# Designing a nanobody against a viral metal-dependent phosphohydrolase

Target, a viral metal-dependent phosphohydrolase: MLDLEKRAEAYATEKHKGQKYGEHDYIYHLRQVVENVIKRNQGHPLLSTLIAIAWLHDVLEDTDTTYKELEREFGTAVAFCVARLSKHPDLSYQEYMELIVAAALAREVKICDTMANMVESIKSGNAKGLVKYPRQLTILVTGVYYE

Starting nanobody, numbered sequentially along the chain: QVQLVESGGGLVQAGDSLRLSCAASGRTSSLFEMAWFRQAPGKEREFVAAILWFFGDTYYADSVRGRFTISKDNAKNTVNLRMNSLKSEDTAIYYCAASADPPEGWDRDPEEWEYWGQGTQVTVSS

The two are predicted to dock like this:
């Protein structure tokens, strides 16, 4: 547990090296998600685990990281939540969202990720994001998928 | 709500190859991992191989590593076990299993698996 958050940050920083988020390095986005996790989960007994998941939440989707590698480095709980947060071509958006809603830690990180993306959509005037993220947040908060 | 149906068992000679298939149906998007287990007469059911449903990582028991290959056909929701260089000790009923959650550790305890097929007999004669 000591250094879990720091190990996750260092791992994600290296894996996302060179990746961009709008005008920013990708780590900027990850930092925003982690800040949301901290703000929303003061006193949570698994706060360090949530922070680690937030740092790592895109490494399976965006990098050459494998599930086996993540499980070895961070344990099954972190690796499973990151897997739940990772899109796959054979999952519909509805299926993806329903799997996330069913996993409490992944669900909380996804809420925080959605909040960060919504803020950036406002800043950049991204019309697609301004439609998508409020709807996504509603699904995550209520646990009920709707079209 | 996931149903598993195995096929491909039979009688073969030592040294032969055989391919087992497991077709998954129902709410397969809920699956995390699929595996093959086997049970020889008078023995406990033992882990053979596993594959992560979406991520493709594979795991093998030491007794089959290098001889057996697990793979997934995404188009057909089918997991295959290609068994090469079969030995008499590979004789067993082979079971397909699936779970929505990762089993604890890599030891692949049968009790951690939610869904099971009916089994298919593989017999390897000398």
């Amino acid at each position: 547990m000591l250094d879990l958050e720091k190990r996750a940050e260092a791992y994600a920083t290296e894996k996302h090296k060179g990746q961009k988020y709008g005008e920013h390095d990708y780590i900027y986005h990850l930092r925003q998600v982690v800040e949301n996790v901290i703000k929303r989960n003061q006193g949570h007994p698994l706060l360090s685990t949530l922070i680690a998941i937030a740092w790592l939440h895109d490494v399976l989707e965006d990098t050459d990281t494998t599930y086996k590698e993540l499980e070895r480095e961070f344990g099954t709980a972190v690796a499973f939540c990151v897997a739940r947060l990772s899109k796959h071509p054979d999952l519909s958006y509805q299926e993806y969202m329903e799997l996330i809603v069913a996993a409490a830690l992944a669900r909380e990180v996804k809420i925080c990720d959605t909040m960060a993306n919504m803020v950036e959509s406002i800043k950049s005037g991204n019309a697609k994001g301004l439609v998508k993220y409020p709807r996504q947040l509603t699904i995550l908060v209520t646990g009920v998928y709707y079209e | 709500q996931v149903q598993l149906v195995e096929s491909g068992g039979g009688l073969v000679q030592a040294g032969d190859s055989l391919r087992l298939s497991c077709a998954a149906s129902g709410r397969t998007s809920s699956l995390f991992e699929m595996a093959w287990f086997r049970q020889a007469p008078g023995k406990e059911r033992e882990f053979v191989a596993a594959i992560l449903w979406f991520f493709g990582d594979t795991y093998y028991a030491d007794s089959v590593r290098g001889r057996f290959t697990i793979s997934k056909d995404n188009a057909k929701n089918t997991v295959n076990l290609r068994m090469n260089s079969l030995k008499s000790e590979d004789t067993a009923i082979y079971y397909c299993a699936a779970s929505a959650d990762p089993p604890e550790g890599w030891d692949r305890d049968p009790e951690e698996w939610e869904y099971w097929g009916q089994g298919t007999q593989v017999t390897v004669s000398s």

All structures and outcomes here are computed predictions, and none has been measured in the laboratory.

## CDR3 near target F80

What does D101N do in the nanobody's CDR3, where the aspartate only grazes target F80?

The variant ranks far better than the start and becomes the working design. N101 brushes target F80 and R84, contacts too light to explain so large a change. One possibility is that a neutral amide is easier than a charged carboxylate to shield from water beside an aromatic ring.

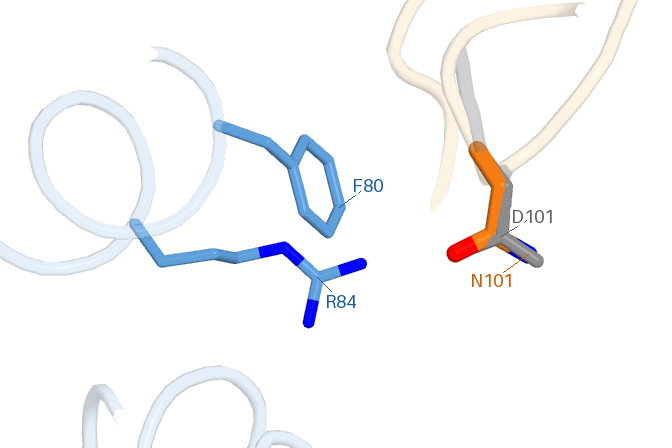
D101N beside target F80 and R84, with the old side chain in gray, the new one in orange and target residues in blue. The close-ups each come from a single predicted structure, whose polar contacts are dashed; the text follows the consensus of the predictions, so the two can differ.

## CDR2 and its CDR1 neighbours

What happens when F54I and Y59F are made together in CDR2? Binder F54 lies against target H88 and L91, while Y59 rests on target K68 and hydrogen-bonds to E71.

The pair ranks far worse and is dropped. The nanobody can no longer be placed on the target with confidence, so there are no new contacts to read. One substitution removes a ring and the other a hydroxyl, and this step cannot separate their effects.

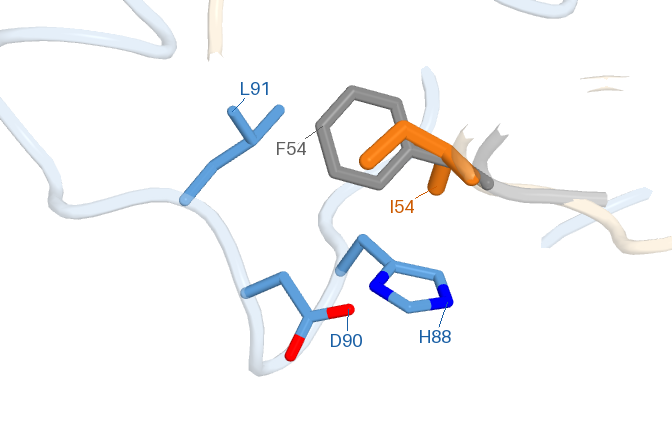
F54I with target H88, D90 and L91.

How does D57G fare? The binder's aspartate sits against target Y67 and K68 and hydrogen-bonds to the K68 backbone.

This substitution is predicted to weaken binding greatly, and the working design keeps D57. No reliable pose emerges. Glycine removes the whole side chain and lets the backbone move more freely, so lost packing and a looser CDR2 are both plausible causes.

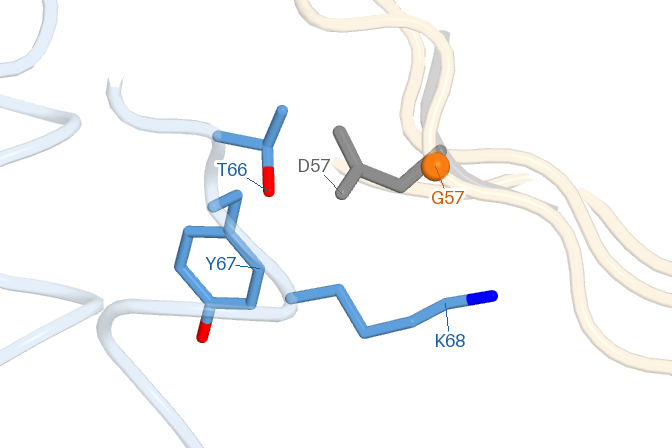
D57G, overlaid on the earlier design's pose, with target T66, Y67 and K68.

What about S30T in CDR1 combined with Y59R? Binder S30 has only a glancing contact with target L99, and Y59 engages target K68 and E71.

The combination comes out far behind in the prediction and is set aside. T30 still just skims L99, but R59 finds no lasting partner, and binder T58 loses its backbone hydrogen bond to target K68. The contact changes point toward Y59R, perhaps because it brings a positive charge close to the lysine, though S30T cannot be cleared.

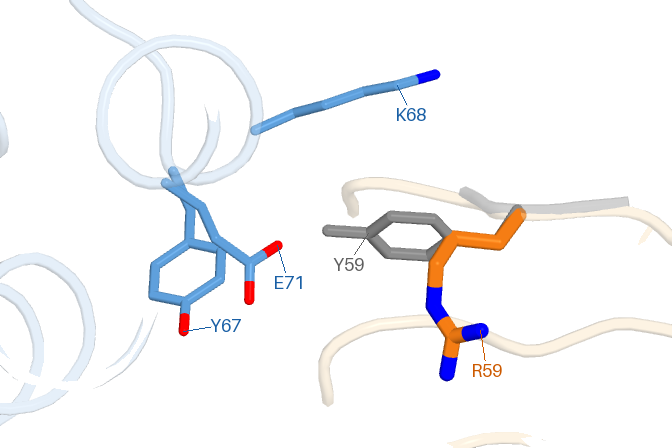
Y59R with target Y67, K68 and E71.

What does Y59S do alone, exchanging the binder tyrosine that meets target K68 and E71 for a smaller hydroxyl-bearing residue?

It ranks worse, so Y59 stays. S59 makes no consistent contact with the target. The tyrosine ring probably does two jobs that serine cannot: it offers a surface to the hydrocarbon stretch of K68, and it holds the hydroxyl far enough out to reach E71.

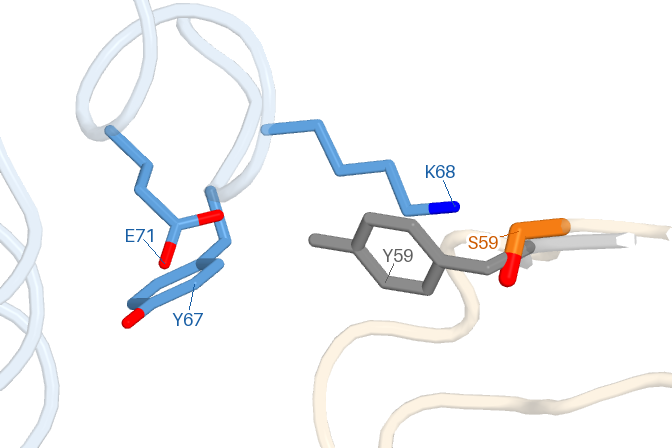
Y59S with target Y67, K68 and E71.

How does F54I behave by itself, replacing the binder ring that lies on target H88 and L91?

It is expected to hurt badly and is not kept. The prediction gives no dependable placement, which shows that F54I can cause this loss without Y59F. Isoleucine is hydrophobic too, so shape is the likelier problem: it branches at the beta carbon, right beside the backbone, and may fit this part of the loop poorly.

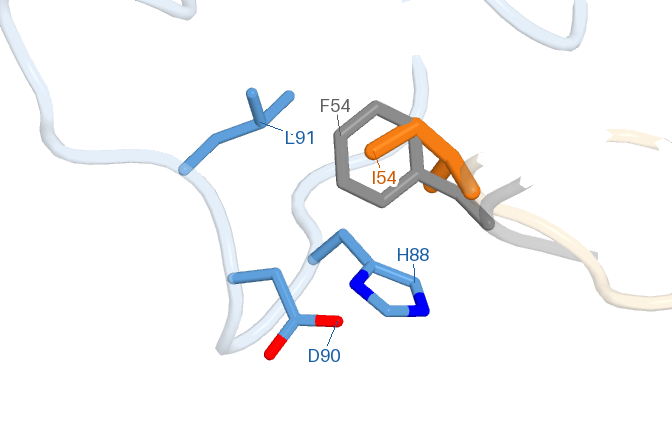
F54I beside target H88, D90 and L91.

What follows from making F32W, F55N and T58Y at once? Binder F32 contacts target Y67 and F80, F55 nestles among target L60, A83 and S86, and T58 has a backbone hydrogen bond to target K68.

Together they are predicted to destabilize the complex severely, and none is carried forward. The bound arrangement becomes too uncertain to interpret. Tryptophan may crowd position 32, and asparagine puts a polar group into a largely nonpolar site, but the blame cannot be assigned to any one substitution.

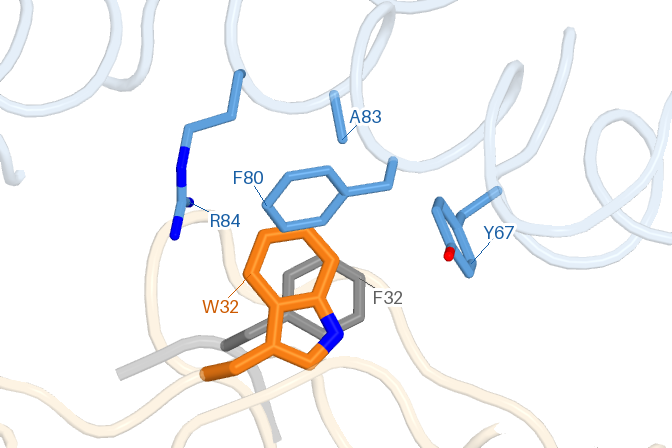
F32W with target Y67, F80, A83 and R84.

Where do L52V and D57Y lead? Both binder residues lean on target Y67, and D57 also touches K68 and bonds to its backbone.

This variant ranks far worse, leaving the working design unchanged. It has no trustworthy pose. Valine may be too short to reach Y67, or tyrosine too bulky for the space at 57, and the step does not distinguish the two.

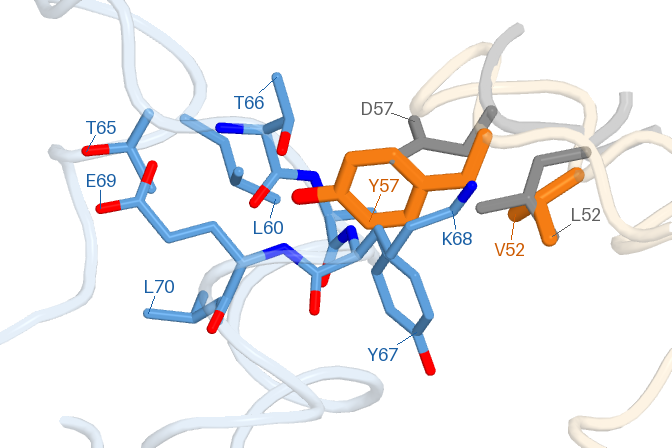
D57Y and L52V, overlaid on the earlier design's pose, with target residues including L60, Y67 and K68.

## The patch around target F80

What is the effect of N101L with W106T in CDR3? Binder N101 lightly touches target F80 and R84, and W106 has no regular contact with the target.

The pair comes out ahead in the prediction, and both substitutions enter the working design. L101 now packs against F80, while T106 remains out of contact. A nonpolar side chain covering the aromatic ring is a reasonable explanation, although an indirect effect of W106T on the loop is also possible.

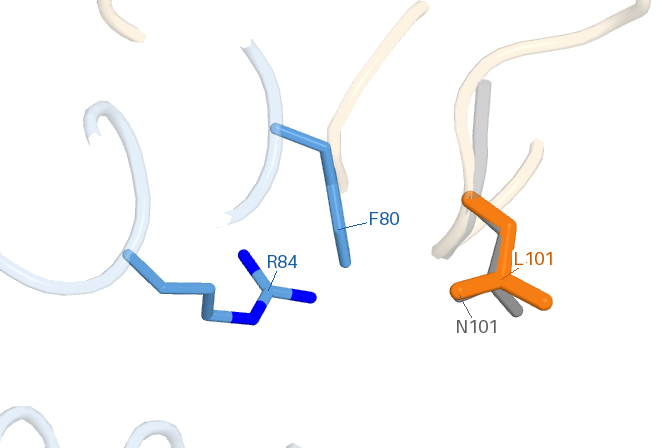
N101L with target F80 and R84.

How do F32L and L101I change the picture? At this point binder F32 rests against target Y67, F80 and A83, and L101 against F80.

They are predicted to weaken binding sharply and are both discarded. The model cannot settle on a bound position. Both substitutions preserve hydrophobic character while changing shape, which suggests that this patch needs a particular fit, whether from the ring at 32, the leucine at 101 or both.

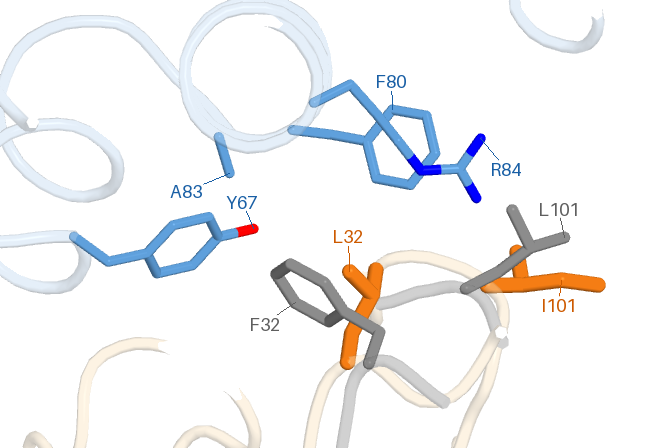
F32L and L101I with target Y67, F80, A83 and R84.

## Around target H88 and the helix bearing E95

What does F55W do, enlarging the binder ring that sits among target L60, A83 and S86?

It is predicted to stabilize the complex, and W55 joins the working design. Tryptophan keeps those contacts and also reaches target H88. The site appears to have room for the larger ring system, which probably helps by burying more surface.

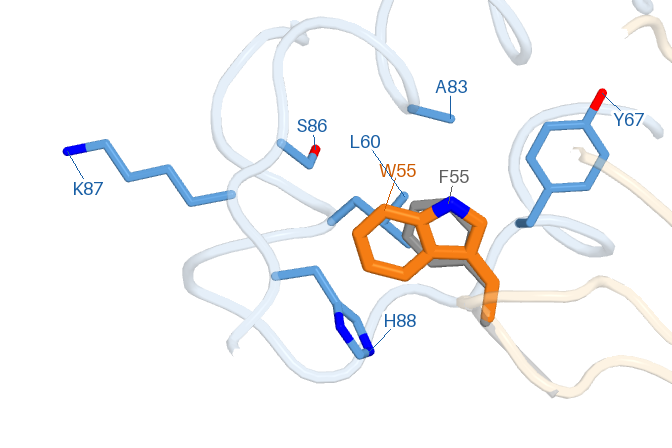
F55W with target residues including L60, A83, S86 and H88.

What comes of pairing S29F with D57A? Binder S29 touches and hydrogen-bonds to target E95, and D57 lies against target K68 and bonds to its backbone.

The design ranks better, and both substitutions are kept. F29 gives up the hydrogen bond but spreads over target L91, E95, E98 and L99, and binder R27 gains a salt bridge to E98. The ring likely suits the leucines and the hydrocarbon portions of the glutamates, though neither substitution is tested alone.

A57 loses its hydrogen bond yet still packs on K68. That bond is therefore dispensable in this setting, and the earlier trouble with glycine may have come from flexibility or from having no side chain to pack.

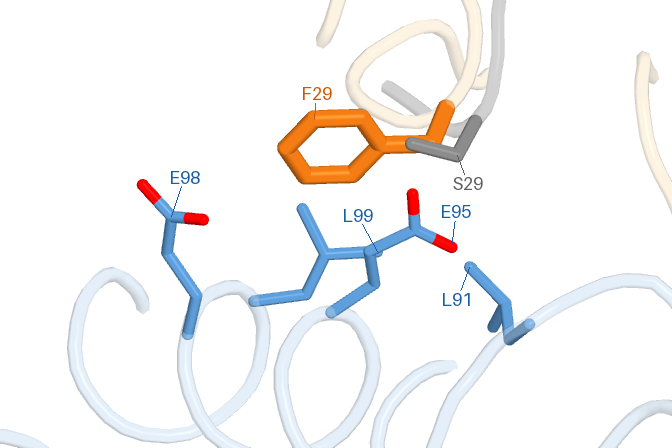
S29F with target L91, E95, E98 and L99.

How does the trio L31I, F54L and G105D fare? Binder L31 and G105 have no persistent target contacts, while F54 touches target H88, D90 and L91 and makes a backbone hydrogen bond to H88.

The trio is expected to help and is carried forward. L54 retains the hydrogen bond and the packing on H88 and L91 but leaves D90, and binder F29 loses touch with L91. I31 and D105 stay off the target. These contacts do not explain the gain. Still, leucine is accommodated at 54 where isoleucine was not, consistent with a dislike of branching next to the backbone.

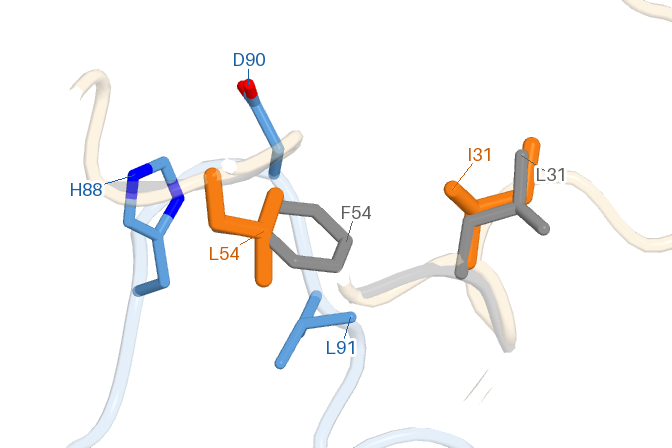
F54L and L31I with target H88, D90 and L91.

## Contacts across the three loops

What happens when A57D restores the aspartate and P102F places a phenyl ring in CDR3? Binder A57 touches target K68, and P102 sits on target T76 and F80.

The variant comes out behind in the prediction, so A57 and P102 remain. D57 regains its bond to the K68 backbone and F102 adds target A77 to the proline's contacts, but binder Y59 stops packing on E71. Added contacts need not improve a design. Proline's rigidity may help shape CDR3, or the returning aspartate may disturb nearby Y59.

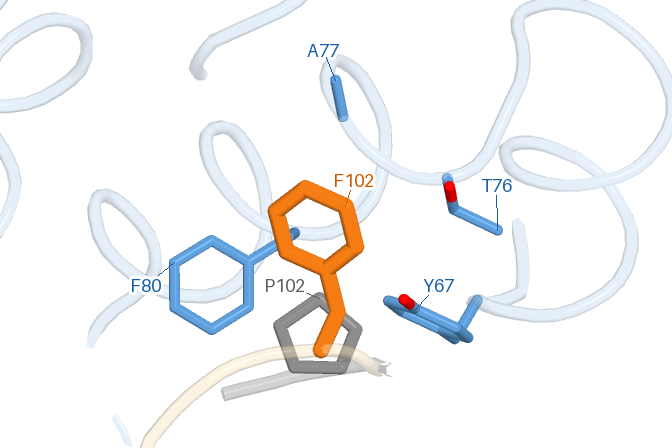
P102F with target Y67, T76, A77 and F80.

What do F29V, L54T and L101Q do together? Binder F29 covers target E95, E98 and L99, L54 meets target L91 and H88, with a backbone bond to the latter, and L101 lies on target F80.

They rank far worse and are not adopted. V29 reaches only E95. T54 still touches H88 but loses L91 and the hydrogen bond, while Q101 stays against F80. Reduced nonpolar coverage is a likely cause, and threonine shares isoleucine's beta branch, but the individual contributions are unknown.

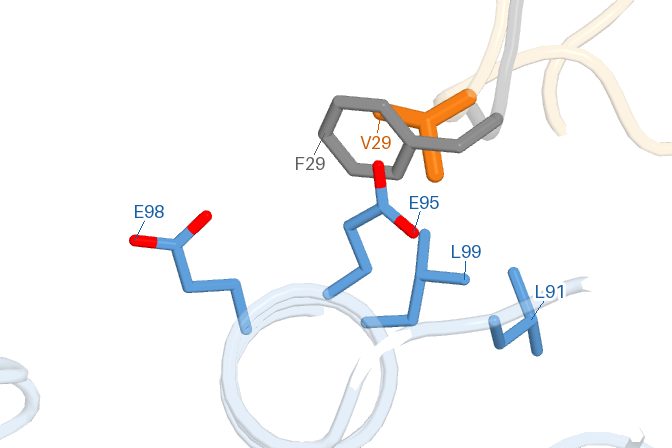
F29V with target L91, E95, E98 and L99.

What is the result of adding hydroxyl groups through F32Y and A100S? Binder F32 packs with target Y67 and F80, and A100 has a backbone hydrogen bond to target R84.

The pair is predicted to weaken binding, and the working design stands. Y32 keeps its packing and adds a hydrogen bond to Y67, and S100 preserves the bond to R84, but binder L101 no longer packs on F80. Either hydroxyl might shift the local fit, at a cost that the new bond apparently does not repay.

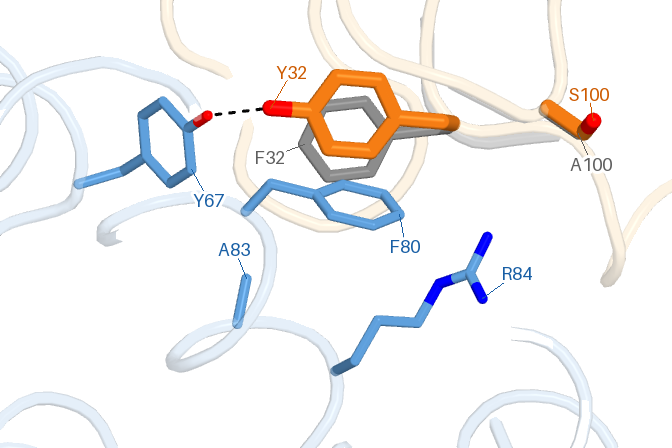
F32Y and A100S with target Y67, F80, A83 and R84.

## The whole interface

The best design overall carries S29F, L31I, F54L, F55W, D57A, D101L, G105D and W106T. It ranks far better than the start, and its interface is predicted with confidence.

Its sequence: QVQLVESGGGLVQAGDSLRLSCAASGRTFSIFEMAWFRQAPGKEREFVAAILWLWGATYYADSVRGRFTISKDNAKNTVNLRMNSLKSEDTAIYYCAASALPPEDTDRDPEEWEYWGQGTQVTVSS

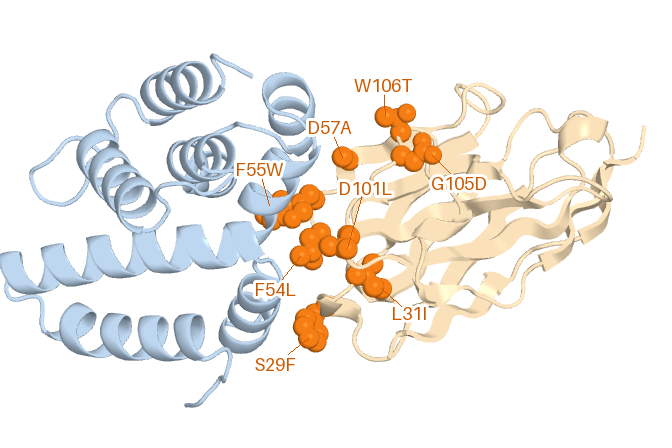
The final complex, with the target in pale blue, the binder in pale orange and side chains that differ from the start as orange spheres.

In the binder's CDR1, the predictions favor phenylalanine at 29, lying across target E95, E98 and L99, with R27 pairing with E98. They also favor keeping F32 against target Y67 and F80. Every replacement there fell behind, though always alongside other substitutions.

In CDR2, they favor a large aromatic at 55, with tryptophan reaching target L60, A83, S86 and H88, and leucine or phenylalanine at 54 against target H88 and L91. Binder L52 covers target Y67, alanine suffices at 57, T58 makes a backbone bond to target K68, and tyrosine at 59 spans K68 and E71.

In CDR3, they favor an uncharged residue at 101, with leucine joining P102 on target F80, while A100 makes a backbone bond to target R84.

The predictions argue against beta-branched residues at binder position 54, glycine at 57, a short side chain at 59 and aspartate at 101. More tentatively, they discourage giving up well-fitted nonpolar packing for an extra hydrogen bond.